Q: The target is a plasmid stabilization system protein from Flavobacteriaceae, and the site spans helices, a loop and neighbouring strands.

Its sequence: MNVEITEIAEKTFYQIISNYNDSKSAKFSSQTLSVIQMIAQNNHIGSKYKKTCFRKFLISNQVYLFYTIEKQTIYIALFWDNKRNPTELDVILNF

The starting 75-residue minibinder: QNNMSLEARRKILEKKLPKLQAKQAKLEKKKAELKKQGGSATTRQKQFETFFALVFTRIIIKSAKHQLADIAAQM

The two are predicted to dock like this:
Amino acid sequence: MNVEITEIAEKTFYQIISNYNDSKSAKFSSQTLSVIQMIAQNNHIGSKYKKTCFRKFLISNQVYLFYTIEKQTIYIALFWDNKRNPTELDVILNF
Amino acid sequence: QNNMSLEARRKILEKKLPKLQAKQAKLEKKKAELKKQGGSATTRQKQFETFFALVFTRIIIKSAKHQLADIAAQM
């Protein structure tokens, strides 16, 4: 199972941890890797997001990982802080 | 002798920091090179791995710099 990350996902990941202290940044980054490993072992553990091809998985109390699976690749599409306006989310996902 | 202990910790961090910064520079170069190679599945997997290696390396560097600042404030 291959894992890929988009430029949008990289940007949103750094935007999220930019507000964290060093300890929280390390914890969140480790939690994120653990979640990605769980998705690699069980691709459909995330909840389907509306009528899109995306699934979402709660990494922490405030952040969702959005991903999709095509063939044998997990595409990490977005890290989303759930305090943001959900209208922005649908625009970013081109929905 | 708190100053001597703080001084010893400062010297350890100052010795480690350039090594961490060199590691960051190598990872930045690898990221740029992988971007040039395009979108093969093998290259994309390496891009993902390089991204998180950079994330953790940058966090460790930032923590080392914060610790050095804290030591300086105590001295």

How do they meet?

A: The binder's second helix lies along the site, while its first helix reaches target glutamates with lysines. All structures and binding effects here are computed, not measured. Each variant is compared with the parent sequence, the best design so far. Residues are the binder's unless marked as the target's.

Q: Does Lys35Glu/Lys62Glu improve binding?

A: No, predicted binding is far worse, with no reliable binding mode. In the parent, Lys35 forms a salt bridge with target Glu7, and Lys62 grazes target Tyr20 and Asp22. Both edits put negative charge near an acid, so repulsion is plausible at either.

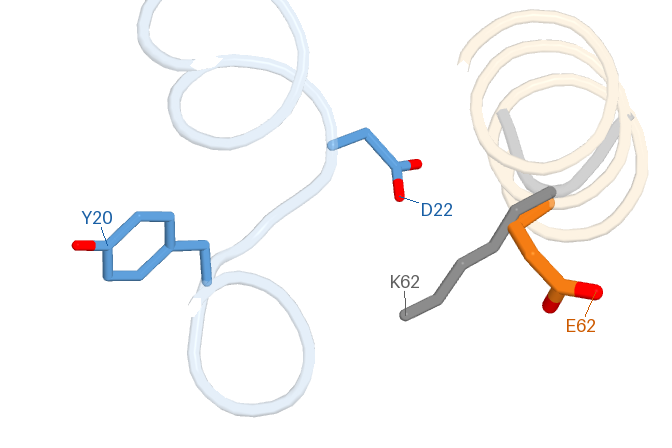
Lys62Glu overlaid on the parent pose near target Tyr20 and Asp22, with the old side chain gray, the new orange and target residues blue. Throughout, dashed lines are the polar contacts of just the one model drawn; the text follows the consensus of the predictions, so the two can differ.

Q: Rate Phe52Leu/Lys62Tyr as positive, negative or null for affinity.

A: Strongly negative, most likely, and the binder's placement becomes uncertain. Phe52 nestles among target Phe13, Thr32, Leu33 and Ile36. Leucine may underfill that hydrophobic patch, though Tyr62 could also contribute.

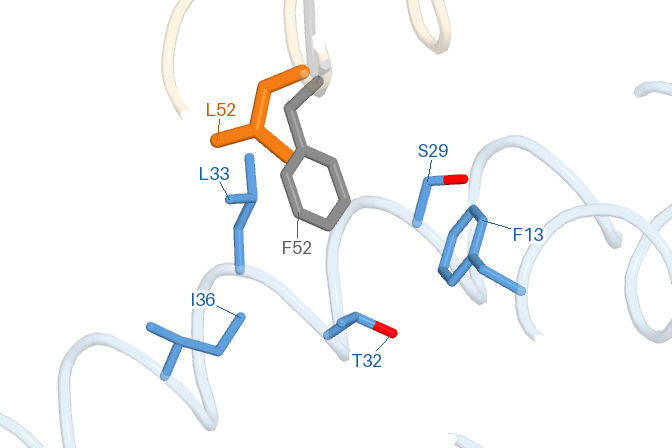
Phe52Leu overlaid on the parent pose among target Phe13, Thr32, Leu33 and Ile36.

Q: Tell me whether Lys31Tyr/Phe52Arg gains or loses affinity.

A: It is predicted to lose heavily, leaving no dependable complex. Tyrosine cannot keep Lys31's salt bridge to target Glu10, and arginine would bring charge into Phe52's nonpolar surroundings.

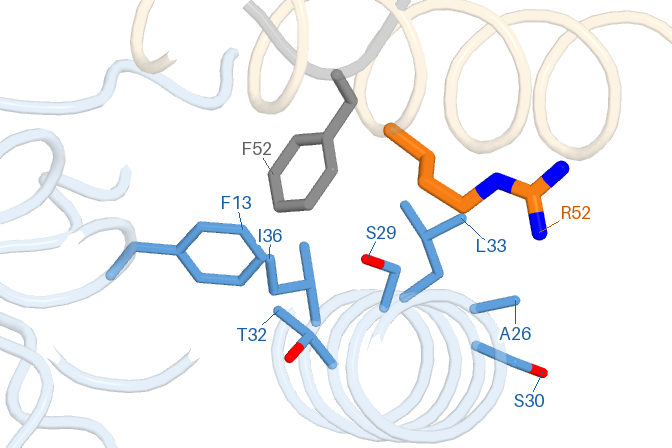
Phe52Arg with target Phe13, Thr32, Leu33 and Ile36.

Q: What consequence does Arg44Leu/Gln45Leu have for binding?

A: Modelled binding becomes much weaker, with no settled pose. Arg44 pairs with target Glu4, and Gln45 hydrogen-bonds to the backbone of target Val3. Leucine side chains can supply neither polar link to this strand.

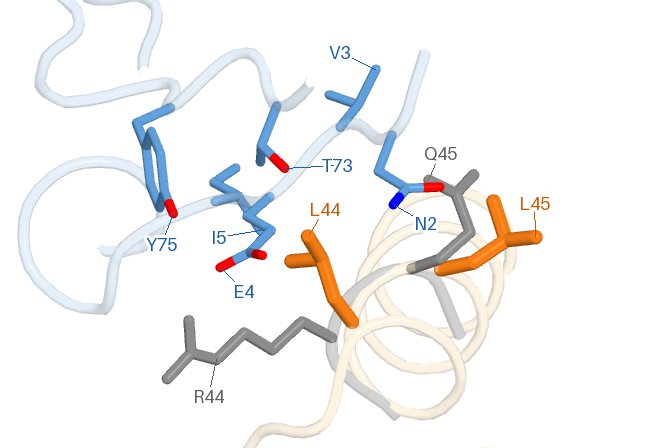
Arg44Leu/Gln45Leu overlaid on the parent pose beside target Val3 and Glu4.

Q: What's Arg44Met/Arg58Phe likely to do?

A: Likely little to predicted binding, so the parent stays. Met44 still rests against target Glu4 but loses the salt bridge. Phe58 gives up a hydrogen bond to target Tyr14 while lying against that ring and target Ile17. The edits may each be neutral, or may cancel.

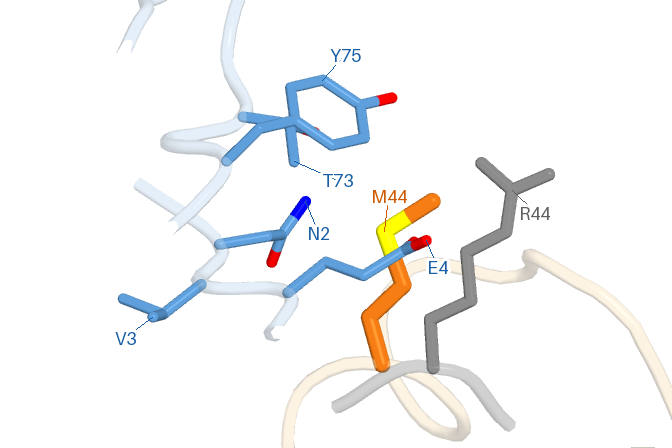
Arg44Met with target Glu4, Thr73 and Tyr75.

Q: Does Phe56Ser/His66Tyr make the binder bind better?

A: No, it is predicted to bind far worse and cannot be placed with confidence. Serine is probably too small to cover target Ser29 and Leu33 as Phe56 does, and tyrosine may not reproduce His66's hydrogen bond to target Asp22.

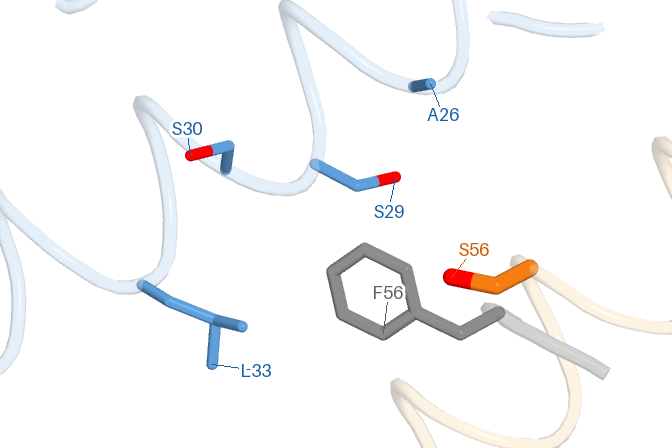
Phe56Ser with target Ser29 and Leu33.

Q: Is Phe51Arg/Phe52Ile positive, negative or null?

A: Strongly negative in the prediction, with no trustworthy pose. Phe51 sits against target Ile5, Glu10, Phe13 and Tyr14, beside Phe52's patch. Removing both rings probably hollows out the hydrophobic centre of the interface.

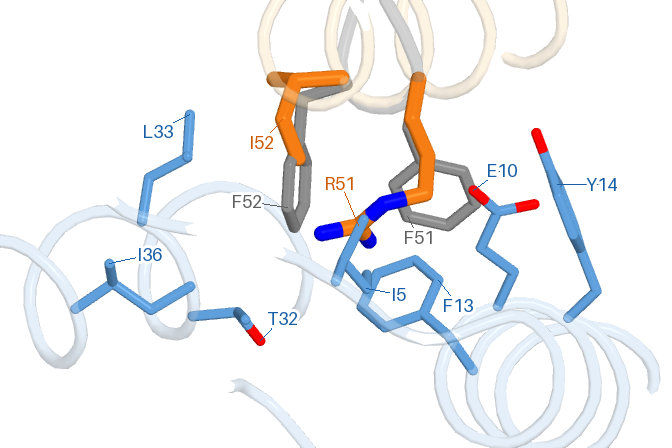
Phe51Arg/Phe52Ile overlaid on the parent pose near target Ile5, Phe13, Tyr14 and Leu33.

Q: Does Phe48Ser/Lys62Tyr gain or lose affinity?

A: It loses a great deal of predicted affinity, and its position is unresolved. Phe48 covers target Val3, Ile5 and Ile36, which a small polar serine would likely leave exposed. Tyr62's share cannot be separated.

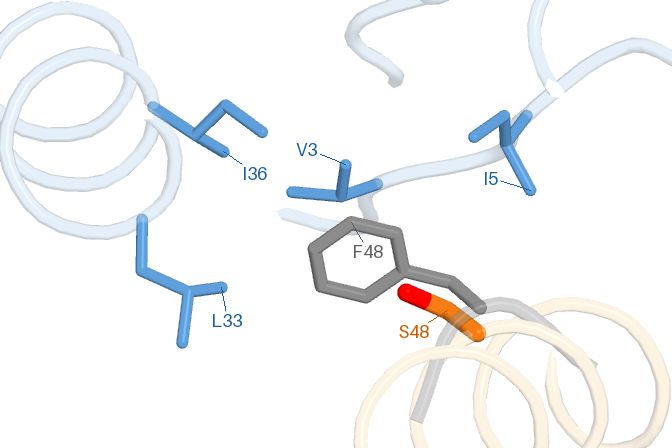
Phe48Ser overlaid on the parent pose by target Val3, Ile5 and Ile36.

Q: What follows from Phe51Lys/Ile59Val?

A: Computed binding becomes much weaker, without a clear binding mode. Lysine puts charge where Phe51 meets the target's aromatic rings, and valine shortens a side chain that reaches target Ser25 and Ala26. Either could loosen the fit.

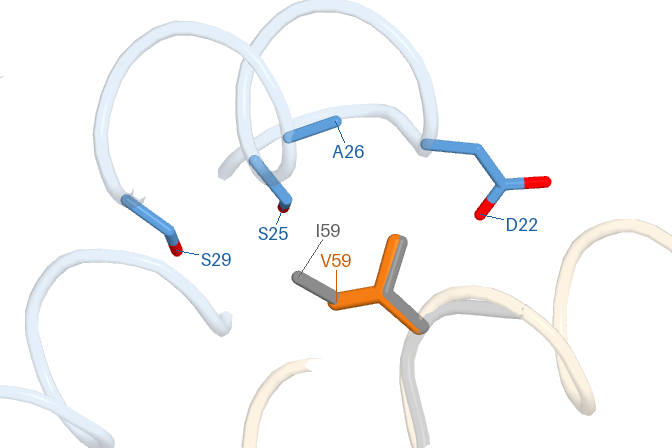
Ile59Val overlaid on the parent pose near target Ser25 and Ala26.

Q: What's Phe48Thr/Lys62Arg likely to do to binding?

A: Likely diminish it. Where lysine makes only glancing contact, Arg62 forms a salt bridge with target Asp22 and hydrogen bonds with target Ser25 and the Tyr20 backbone. Thr48, however, trades hydrophobic packing for a hydrogen bond to the target's Val3 backbone, which Gln45 releases. Phe52 also leaves target Phe13. The lost packing may outweigh the polar gains.

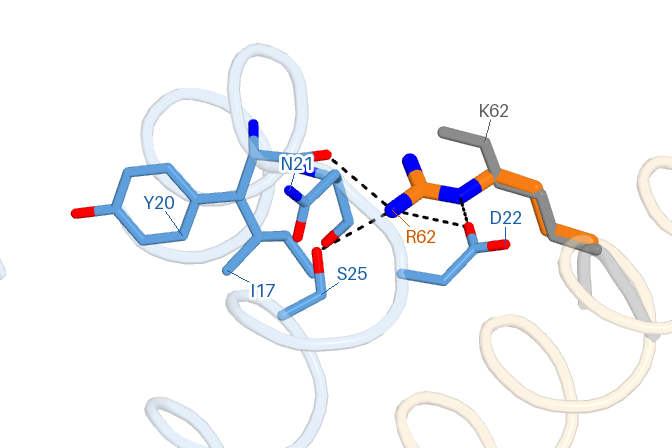
Lys62Arg with target Tyr20, Asp22 and Ser25.

Q: Does Gly39Lys/Lys62Arg improve binding?

A: Yes, predicted binding goes up, and this becomes the parent sequence. Arg62 again engages target Tyr20, Asp22 and Ser25, while loop position 39 has no steady contact before or after. Arginine's broad, hydrogen-donating tip suits this target loop and is the likelier cause, though it is not tested alone.

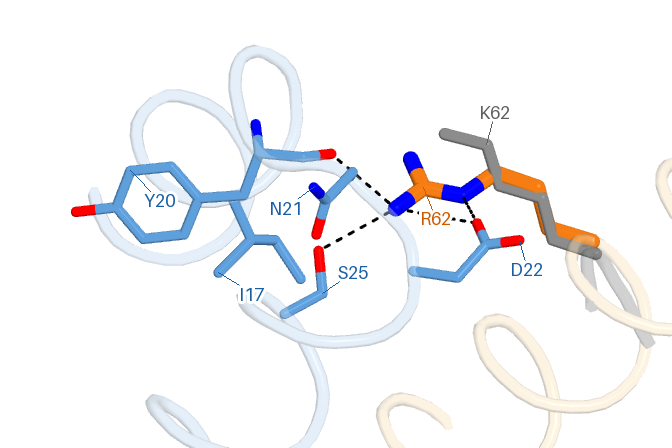
Lys62Arg beside target Tyr20, Asn21, Asp22 and Ser25.

Q: Rate Ala41Thr/Ile59Tyr for affinity.

A: Strongly negative, most likely, with no convincing pose. Ala41 only brushes target Asn2, whereas Ile59 fits against the target helix around Ser25. A bulky tyrosine may crowd that spot, although Thr41 could matter too.

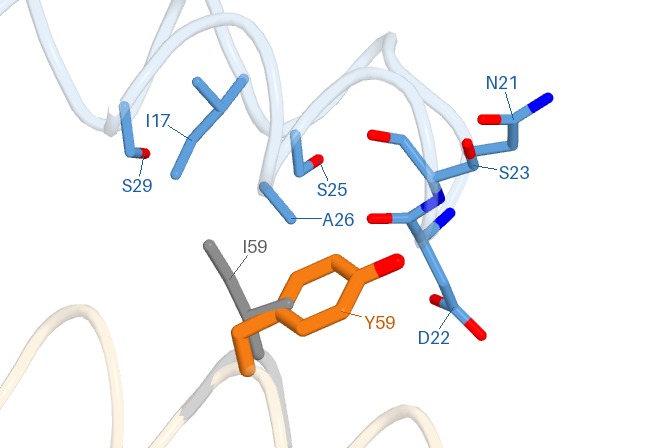
Ile59Tyr overlaid on the parent pose near target Ile17, Ser25 and Ala26.

Q: Tell me whether Gln45Tyr/Phe52Ile gains or loses affinity.

A: Predicted affinity drops sharply, and the arrangement is again uncertain. The edits remove the amide that bonds to the target's Val3 backbone and the ring that meets target Leu33 and Ile36. Every variant replacing Phe52 fares badly, though always alongside another edit.

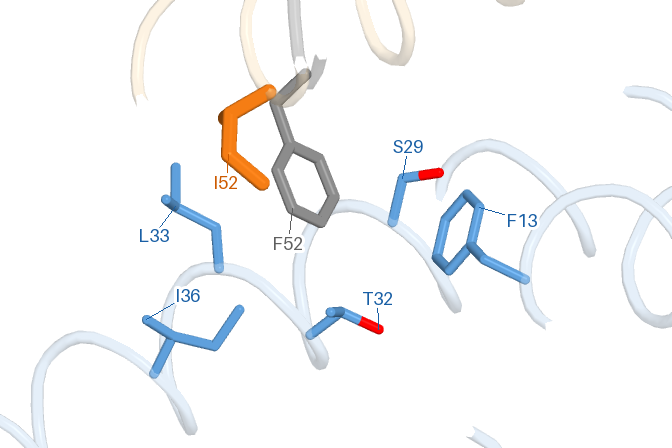
Phe52Ile with target Phe13, Leu33 and Ile36.

Q: What consequence does Arg58Phe/Ile60Gly have?

A: Modelled binding becomes stronger, and both edits carry forward. Phe58 exchanges arginine's hydrogen bond to target Tyr14 for nonpolar contact spanning target Tyr14 and Ile17. Elsewhere, Val55's backbone bonds to target Tyr14, Ile59 reaches target Ile17, and Lys39 pairs with target Glu4. Position 60 has no steady contact either way, so contacts do not explain its part. Since Phe58 brings no net gain alongside Arg44Met, the credit stays with the pair.

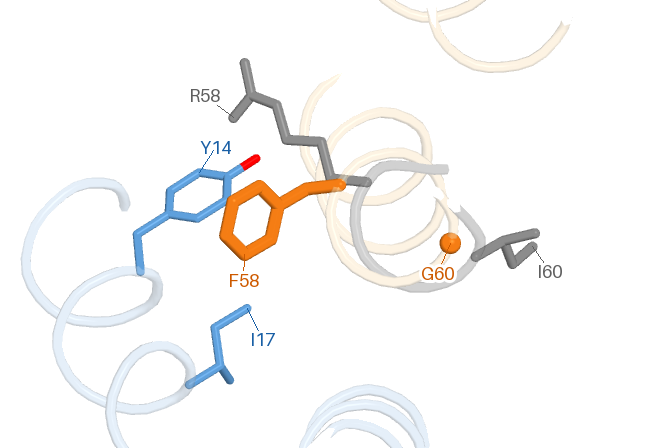
Arg58Phe/Ile60Gly with target Tyr14 and Ile17.

Q: What's Val55Leu/Phe58Tyr likely to do to binding?

A: Likely nothing much, and the parent is kept. Leu55 retains target Phe13 and Tyr14 and adds target Ser29, but loses the backbone hydrogen bond. Tyr58 packs as phenylalanine does. Phe52 leaves target Phe13 and Phe56 leaves target Leu33, so gains and losses may balance.

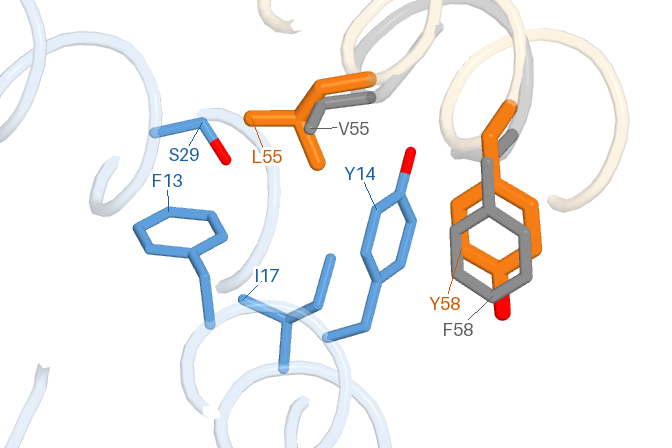
Val55Leu/Phe58Tyr with target Phe13, Tyr14, Ile17 and Ser29.

Q: Does Ile59Gln/His66Tyr bind better?

A: No, it is predicted to bind far worse. Gln59 hydrogen-bonds to target Ser25 and Ser29 but gives up isoleucine's contact with target Ile17. Tyr66 loses histidine's bond to target Asp22, and Arg62's salt bridge goes too. The new hydrogen bonds apparently cannot repay those losses.

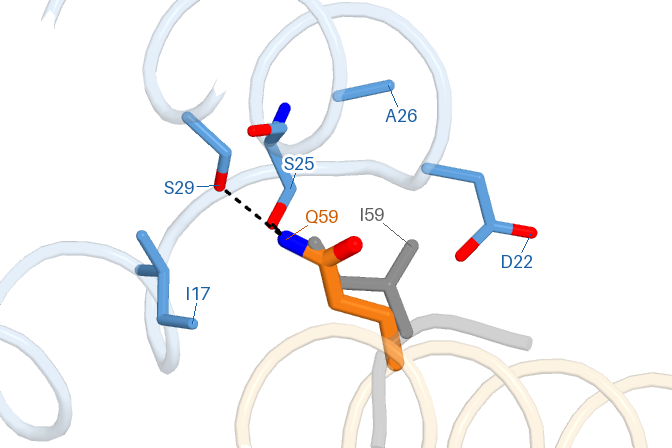
Ile59Gln with target Ile17, Ser25 and Ser29.

Q: Rate Phe48Leu/Ser63Arg as positive, negative or null.

A: Positive in the prediction, making it the parent sequence. Phe48 touches target Val3, Leu33 and Ile36 in the preceding parent; Leu48 meets target Val3 and Ile5, staying hydrophobic where serine and threonine are polar. Arg63 lies against target Asp22 as serine does, and its charge may help even without a salt bridge. Arg62 adds a bond to the target's Asn21 backbone, while Phe52 and Phe56 shed some packing. Neither edit is isolated.

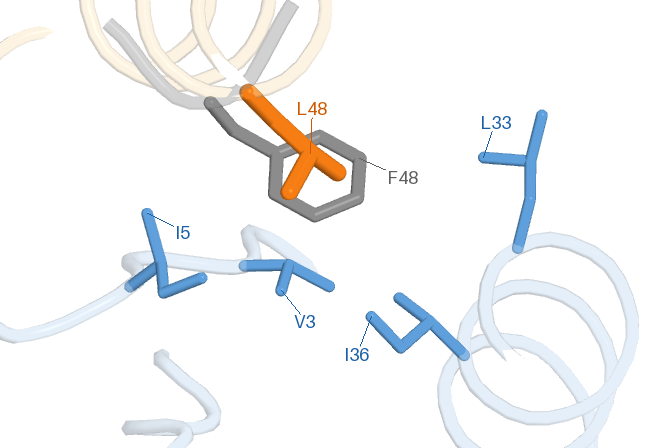
Phe48Leu with target Val3, Ile5, Leu33 and Ile36.

Q: Does Lys31Asn/Arg62Asn gain or lose affinity?

A: It loses heavily in computed affinity. Asn31 drops the salt bridge to target Glu10, and Lys35's bridge to target Glu7 also disappears. Asn62 merely skims target Asp22, whereas arginine holds that acid, target Ser25 and the backbone of target Ile17, Tyr20 and Asn21. Short, neutral asparagine probably lacks the reach and charge for these roles.

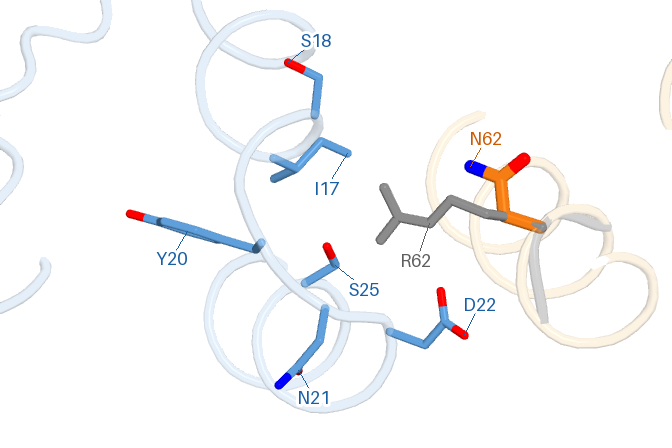
Arg62Asn with target Ile17, Tyr20, Asn21, Asp22 and Ser25.

Q: Which design ranks best overall?

A: The one carrying Gly39Lys/Phe48Leu/Arg58Phe/Ile60Gly/Lys62Arg/Ser63Arg. It is predicted to bind far better than the start, with a confidently modelled interface.

Its sequence: QNNMSLEARRKILEKKLPKLQAKQAKLEKKKAELKKQGKSATTRQKQLETFFALVFTFIGIRRAKHQLADIAAQM

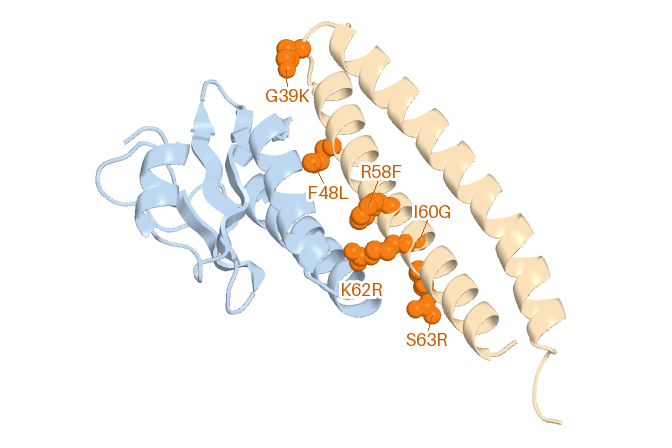
The final complex, with the target pale blue, the binder pale orange and side chains that differ from the start as orange spheres.

Q: What does this target want from a binder?

A: With edits made in pairs, single-position preferences are inferences. The predictions favor a hydrophobic helix face, with Phe51 and Phe52 at its centre and Phe56 alongside, covering the target from Phe13 and Tyr14 across to Ser29, Leu33 and Ile36. They favor leucine or phenylalanine at 48, valine or leucine at 55, an aromatic ring at 58 and isoleucine at 59.

Around that face, they favor positive charge opposite the target's acids: Lys31 for Glu10, Lys35 for Glu7, and Lys39 and Arg44 for Glu4, though methionine at 44 appears tolerable. Arg62 suits the target loop around Asp22, supported by Arg63 and His66. They disfavor acids facing acids, charged or small polar residues in the hydrophobic centre, bulky or polar replacements at 59, and shortening the basic side chains at 31 and 62.